A binder for this site on Universal stress protein has to cover a nonpolar patch, where a helix lies beside an exposed strand, while satisfying that strand's backbone hydrogen bonds and accommodating both acidic and basic side chains around the rim. All structures and binding outcomes here are computed predictions, and none comes from an assay.

Target sequence: MTMKDYRTIVVGTDGSELAEPVVARAAWLAVRDDADLVVVCAFAELSRRTEAMNVATLGGDTRTGQVLGREAAAVALDKAMAIARAEGATVSAALLVDGEPSKVLIATAEERAADLVVLGAIHDRSLADRLLGTVATEVTKRATCDVLVVRPTDDKGDLEVPEDAP

Starting minibinder, 90 residues: SPLYDFTGKTVKIFIFRYNPKRRVWELVRELEYPSPGVNLRISKDYGDIDLEFNSKGLNPEDEYDAFIMVYDVSDPGNPVLVLSTPVRVQ

Predicted structure:
């Protein structure tokens, strides 16, 4: 049996520090295989009333890993593009998609005929050592191509231990 | 109305085009301002934008929805959103 190079790799990002090594790994693989890299950020549109409440009262919700608002998603996408370019990857598309992250990743992989989806194991560092997040679980179950789940690198030399998230 | 003063600033401009068949926003341009061939004017009072750039490959004869985001990136660790606005290209 001969292993085939990946041709099209889809990577999801939420713009967090946890997403940085995920994008870097996907880009590194894309370079090795001379693959196209598709970078995607799923986001939720906000109503005018809901947006005001999130800014003033809620401060946003990172527990689900979903990016709130198209503008925040564009910043997240730009961060991922910078990482991918630093690795030397060919980014064939950079996408913002309104929707739930796992459904967005699965649909993007199907539409782009991706043979690999790359995503993070978790979106909250406090869960890093014990659990897979909902997005990783759903994509692994439902994707029809290979899935690479990237766990956080535990480089504590320059980092303080974060407090537990609510 | 007065214009944003970009003197001494570095500005990044994203142009996203909506693809209705795929239901996605696709990044089609990343521009820096100031740079050759890029001219940017933004009205402070109404957020009206006048952007000139090389649109080769972007402006087919078809109409499409787009949105433009303009960031002041003079401090690389702290981008500041100047304007986010939908546009209809005709």
């Amino acid at each position: 049996m001969t292993m085939k190079d990946y041709r099209t790799i889809v990577v999801g990002t939420d713009g967090s520090e946890l997403a940085e090594p995920v994008v870097a790994r996907a880009a590194w693989l894309a370079v090795r295989d001379d693959a196209d890299l598709v970078v995607v950020c799923a986001f939720a549109e906000l109503s005018r009333r809901t947006e005001a409440m999130n800014v003033a009262t809620l401060g946003g919700d990172t527990r689900t890993g979903q990016v709130l608002g198209r503008e925040a998603a564009a910043v997240a996408l730009d961060k991922a593009m910078a990482i991918a370019r630093a690795e030397g990857a060919t980014v064939s598309a950079a996408l913002l998609v309104d929707g739930e992250p796992s459904k967005v990743l699965i649909a993007t992989a199907e539409e782009r005929a991706a043979d690999l989806v790359v995503l993070g194991a978790i979106h909250d560092r406090s869960l890093a050592d014990r659990l897979l997040g909902t997005v990783a679980t759903e994509v692994t179950k439902r994707a029809t191509c290979d899935v690479l789940v990237v766990r956080p690198t535990d480089d504590k030399g320059d980092l303080e231990v974060p407090e537990d998230a609510p | 109305s007065p214009l944003y003063d970009f003197t001494g600033k570095t500005v990044k401009i994203f142009i996203f085009r909506y693809n209705p068949k795929r239901r996605v926003w696709e990044l089609v341009r990343e521009l820096e301002y100031p740079s050759p061939g890029v001219n940017l004017r933004i009205s402070k009072d109404y957020g009206d934008i006048d952007l000139e750039f090389n649109s080769k490959g972007l402006n087919p004869e078809d109409e499409y929805d787009a949105f433009i985001m303009v960031y002041d990136v003079s401090d690389p660790g702290n981008p500041v959103l100047v304007l986010s606005t939908p546009v209809r290209v005709q």

In the starting design, which is the first lead, binder Trp25 and Leu27 in strand 2 pair with the backbone of target Leu96 and Ala94. Binder strands 1, 5 and 6 face the target helix that carries Arg70, Glu71, Ala74, Asp78 and Arg85.

## Mutant 1: E30V

Binder Glu30, in strand 2, forms a salt bridge with target Arg85 but also lies near the like charge of target Asp78. Replacing it with valine is expected to reduce affinity, so the starting design remains the lead. Val30 makes no lasting contact with the target, which suggests that the salt bridge is worth more than relief from the repulsion.

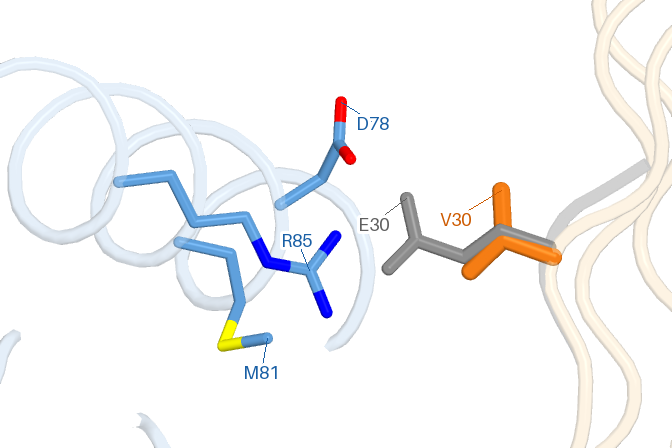
E30V, with the old side chain in gray, the new one in orange, and target Asp78, Met81 and Arg85 in blue. In every panel, a dashed line is a polar contact in that particular model; the description keeps to bonds found in a majority of the models.

## Mutant 2: F14M

Binder Phe14, in strand 1, rests against target Asp78. Methionine here is favored by the calculation, and this mutant becomes the current lead. Met14 still touches Asp78, while binder Lys12 now packs against that aspartate and binder Tyr71 hydrogen-bonds to it, giving up contacts with target Glu71 and Val75. A flexible chain may let these neighbors settle around the carboxylate, though the contacts do not establish this as the cause.

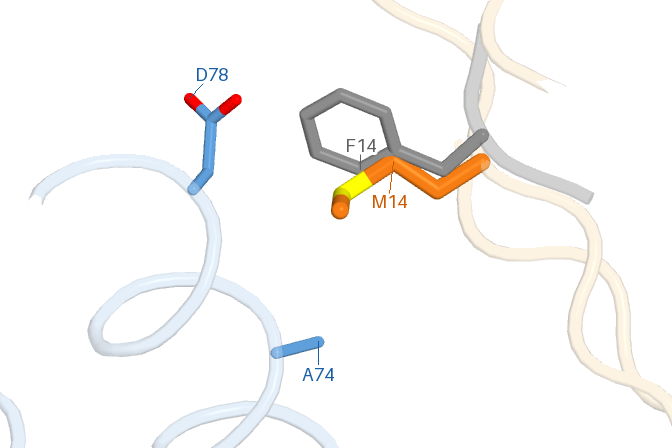
F14M beside target Ala74 and Asp78.

## Mutant 3: M14H

Histidine puts a polar ring where binder Met14 meets target Asp78. The mutation is predicted to be tolerated, without a gain, and Met14 stays. His14 keeps the Asp78 contact. Binder Tyr71 loses its hydrogen bond to that residue and binder Lys12 its packing, while binder Leu27 reaches target Met81, so the changes may roughly cancel.

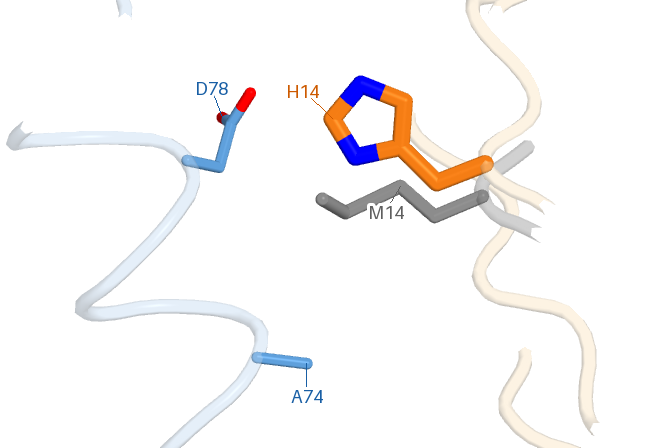
M14H with target Ala74 and Asp78.

## Mutant 4: D75N

Binder Asp75 sits in a loop and has no persistent contact with the target. Neutralizing it to asparagine leaves predicted affinity about the same, and the mutation is not kept. Asn75 also stays clear of the target, which probably explains the indifference. A new contact between binder Pro79 and target Val75 brings no evident benefit.

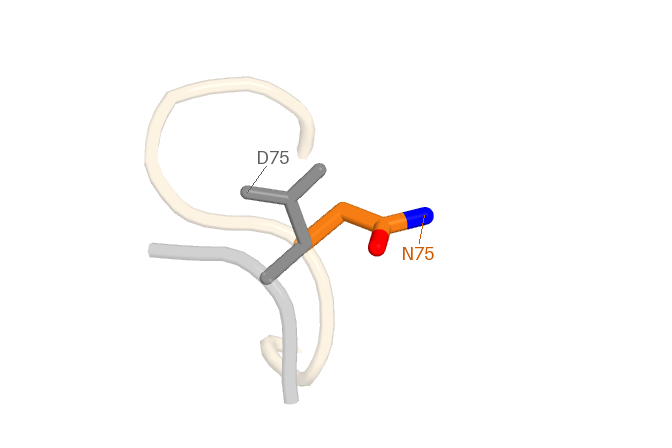
D75N, with no target residue near enough to be drawn.

## Mutant 5: W25F

Binder Trp25 lies against target Phe43, Arg70 and Leu96, and its backbone pairs with that of Leu96. The smaller ring of phenylalanine is predicted to be harmless but no better, so the current lead stands. Phe25 retains all of these contacts, and binder Arg23 adds a backbone hydrogen bond with target Asp98, while some contacts to target Asp78 lapse. The full indole appears unnecessary.

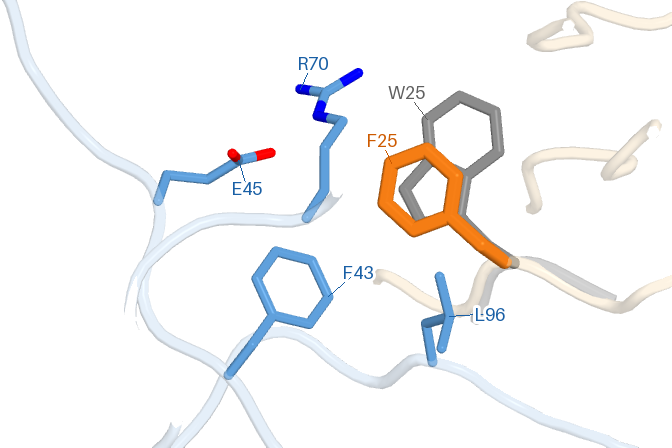
W25F among target Phe43, Glu45, Arg70 and Leu96.

## Mutant 6: L27F

Binder Leu27 touches target Ala94 and shares a backbone hydrogen bond with it. Phenylalanine in its place is expected to hurt, and leucine is retained. Phe27 preserves both interactions and also reaches target Met81, but target Asp78 loses its packing with binder Lys12 and its hydrogen bond with binder Tyr71. Tolerated mutants show those losses too, so they are an incomplete explanation. The larger ring may simply fit less comfortably here.

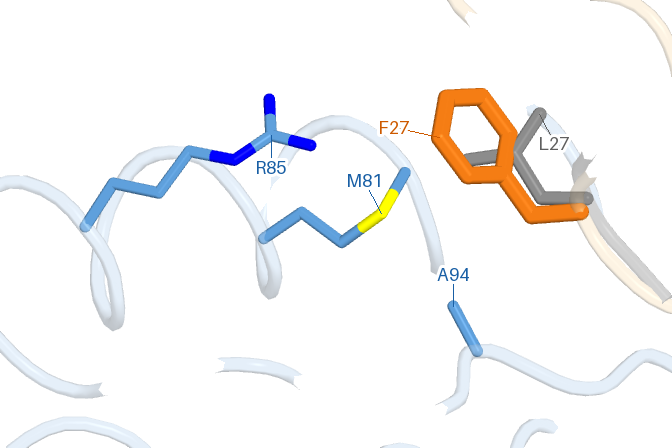
L27F near target Met81, Arg85 and Ala94.

## Mutant 7: W25E

This mutation places an acid where binder Trp25 covers target Phe43, Arg70 and Leu96. The calculation neither favors nor disfavors it, and Trp25 stays. Glu25 touches the same residues, keeps the backbone hydrogen bond and adds a salt bridge to Arg70. That charge pair may compensate for the lost aromatic surface, or the position may depend mainly on the backbone pairing common to tryptophan, phenylalanine and glutamate.

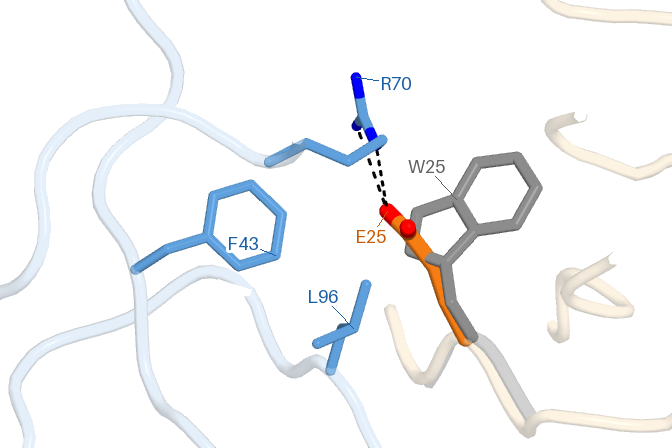
W25E with target Phe43, Arg70 and Leu96.

## Mutant 8: M69R

In strand 5, binder Met69 packs against Glu71 and Ala74 of the target helix. Arginine here is predicted to be severely damaging and is not carried forward. Arg69 keeps the Ala74 contact and even forms a salt bridge with Glu71, so the contacts alone do not explain the large penalty. A plausible cause is the cost of stripping water from a bulky charged group within the interface, which an ion pair often fails to repay.

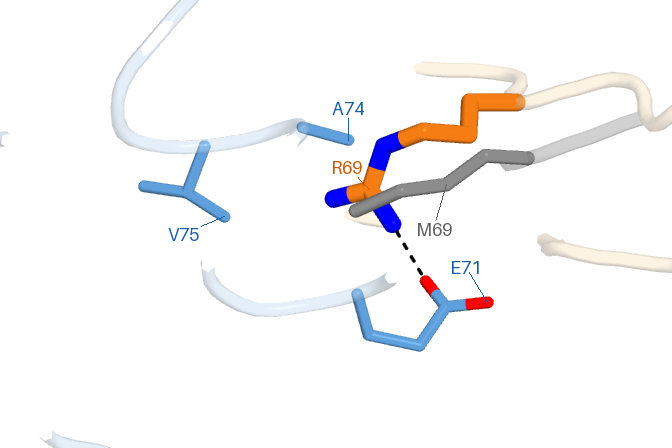
M69R against target Glu71, Ala74 and Val75.

## Mutant 9: F67I

Binder Phe67, also in strand 5, spans target Arg70 and Leu96. The change to isoleucine is expected to enhance affinity, making F14M+F67I the current lead. Ile67 touches only Arg70. Binder Met69 now reaches that arginine too, and binder Tyr71 moves from target Asp78 back to target Val75 and the Glu71 backbone. A smaller, beta-branched residue suits a strand and may let the sheet sit better against the helix.

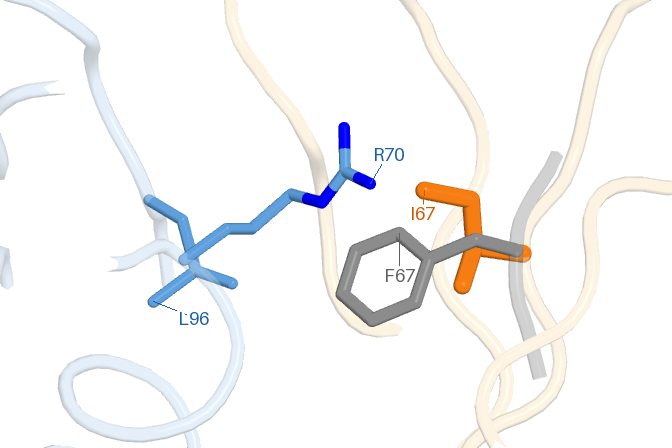
F67I next to target Arg70 and Leu96.

## Mutant 10: E61G

Binder Glu61 is a loop residue with no stable partner on the target. Removing its side chain is predicted to be advantageous, and F14M+E61G+F67I becomes the current lead. Gly61 does not engage the target either. Elsewhere, binder Asp65 gains packing and a salt bridge with target Arg70, which binder Ile67 and Met69 release, and binder Lys12 packs against target Asp78 again. The effect is presumably indirect: greater loop freedom or the loss of a negative charge may alter how strand 5 meets the helix.

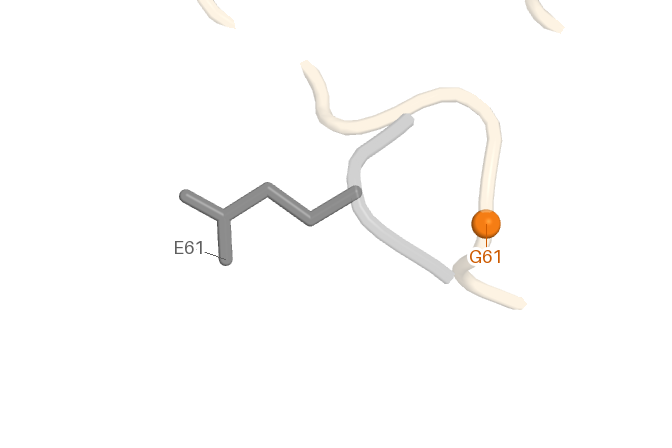
E61G, with the old binder laid onto the new pose and no target residue close enough to be drawn.

## Mutant 11: I67M

In the current lead, binder Ile67 rests on target Ala74. Methionine is expected neither to help nor to hurt, so isoleucine stays. Met67 extends across target Arg70, Glu71 and Ala74, while binder Asp65 loses its packing against Arg70. The two binder side chains may be competing for the same surface, leaving no net gain from the longer reach.

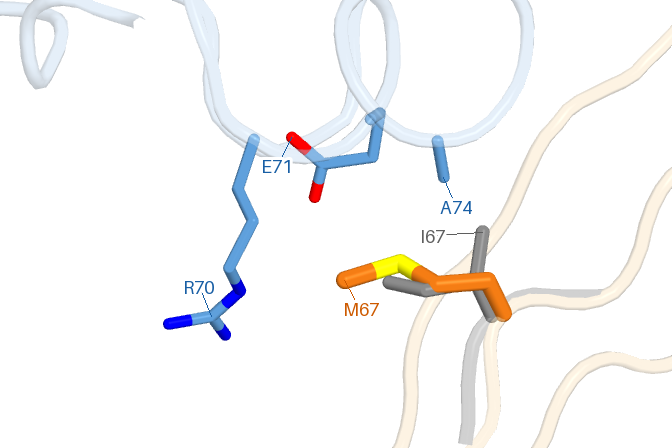
I67M alongside target Arg70, Glu71 and Ala74.

## Mutant 12: D65E

Binder Asp65, in strand 5, lies against target Arg70 and forms a salt bridge with it. Lengthening it to glutamate is predicted to be neutral, and the current lead is unchanged. Glu65 keeps the salt bridge without the packing. The flexible arginine can probably accommodate an acid of either length.

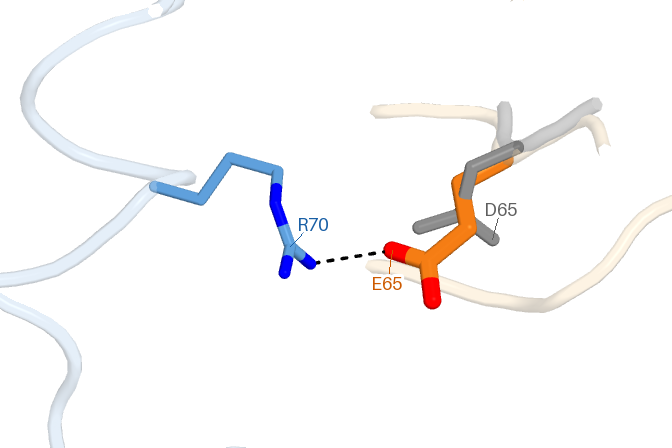
D65E facing target Arg70.

## Mutant 13: M14F

Binder Met14 now touches target Ala74 and Asp78, and this mutation restores the starting phenylalanine. Predicted affinity is essentially unchanged, and Met14 is kept. Phe14 contacts only Asp78, while binder Leu27 picks up target Met81. The earlier advantage of methionine does not reappear, so it may depend on the surroundings, which now include Gly61 and Ile67.

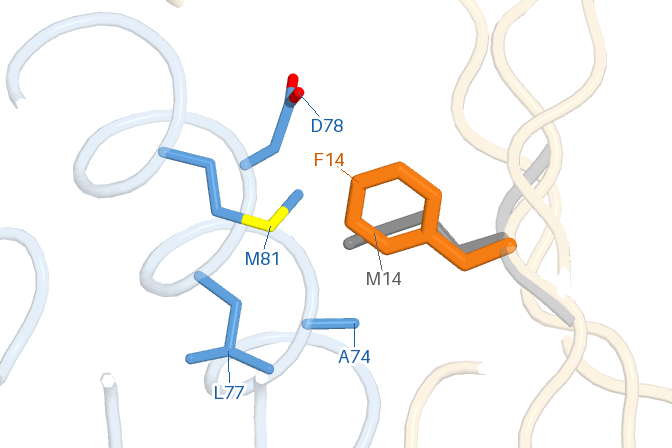
M14F with target Ala74, Leu77, Asp78 and Met81.

## Mutant 14: D65S

Serine removes the charge through which binder Asp65 pairs with target Arg70. The mutation is predicted to be tolerated, with no advantage, and is not adopted. Ser65 hydrogen-bonds to Arg70 instead. Together with D65E, this suggests that a polar partner for the arginine is sufficient, whether or not it is charged.

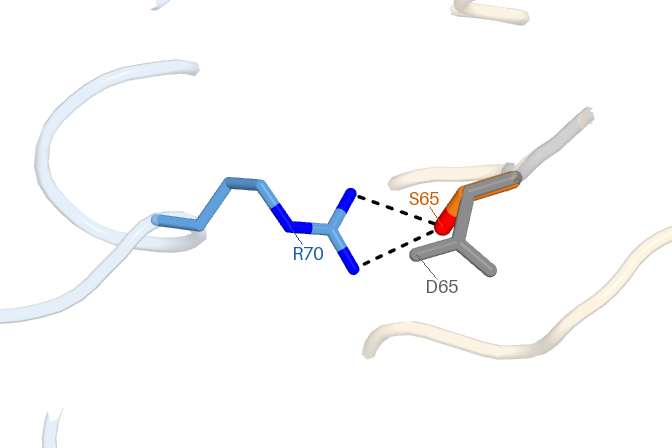
D65S beside target Arg70.

## Mutant 15: K12H

Binder Lys12, in strand 1, packs against target Asp78 and forms a salt bridge with it. Histidine is predicted to be harmless here but no more helpful, so lysine remains. His12 makes a hydrogen bond to Asp78, which appears to be an adequate substitute for the ion pair.

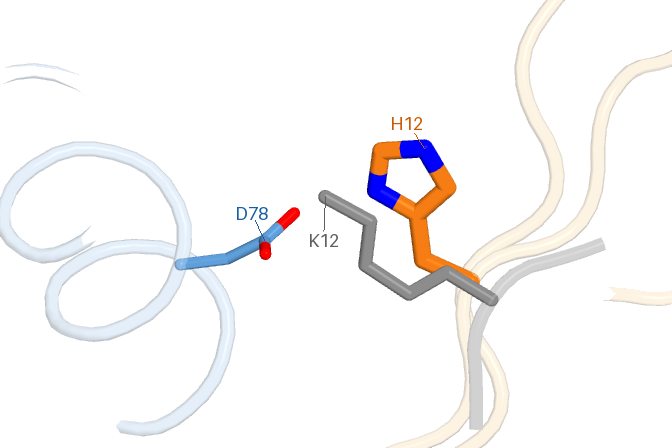
K12H next to target Asp78.

## The resulting design

The best design in the series is mutant 10, which carries F14M+E61G+F67I. The calculation strongly favors it over the starting design, and its interface is predicted with confidence.

Final sequence: SPLYDFTGKTVKIMIFRYNPKRRVWELVRELEYPSPGVNLRISKDYGDIDLEFNSKGLNPGDEYDAIIMVYDVSDPGNPVLVLSTPVRVQ

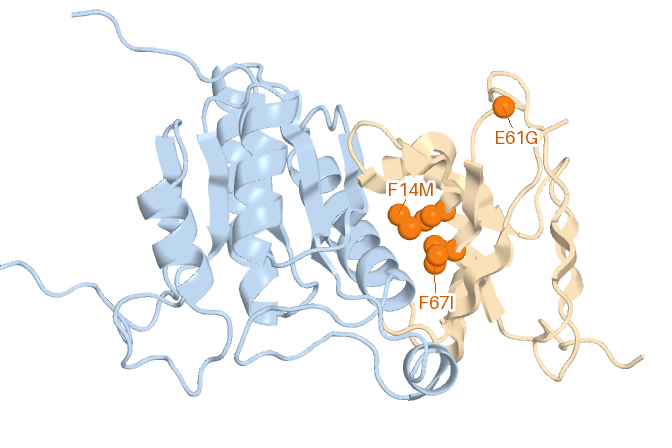
The whole final complex, with the target in pale blue, the binder in pale orange and the side chains changed by F14M+E61G+F67I as orange spheres.

## What the target wants

The predictions favor a binder that pairs a strand with the backbone of target Ala94 and Leu96 and lays moderately sized nonpolar side chains on the adjacent helix. Binder positions 25 and 27 supply the pairing. Position 25 accepts tryptophan, phenylalanine or glutamate, whereas position 27 prefers leucine to phenylalanine. Against the helix, isoleucine or methionine suits binder position 67, methionine suits position 69, and position 14 is fairly permissive, with methionine ahead in only one background. Binder Phe16 covers target Ala74, Leu77 and Leu96 in both the starting and final models, although no mutant tests it.

At the rim, the calculation favors keeping binder Glu30 opposite target Arg85. Binder positions 12 and 65 can meet target Asp78 and Arg70, respectively, with either a salt bridge or a hydrogen bond. Glycine is favored at binder loop position 61, even without a direct contact.

The changes predicted to be worth avoiding in the binder are valine in place of the acid at position 30, phenylalanine at 27 or 67 and, above all, arginine at 69, even though it finds an opposite charge on the target.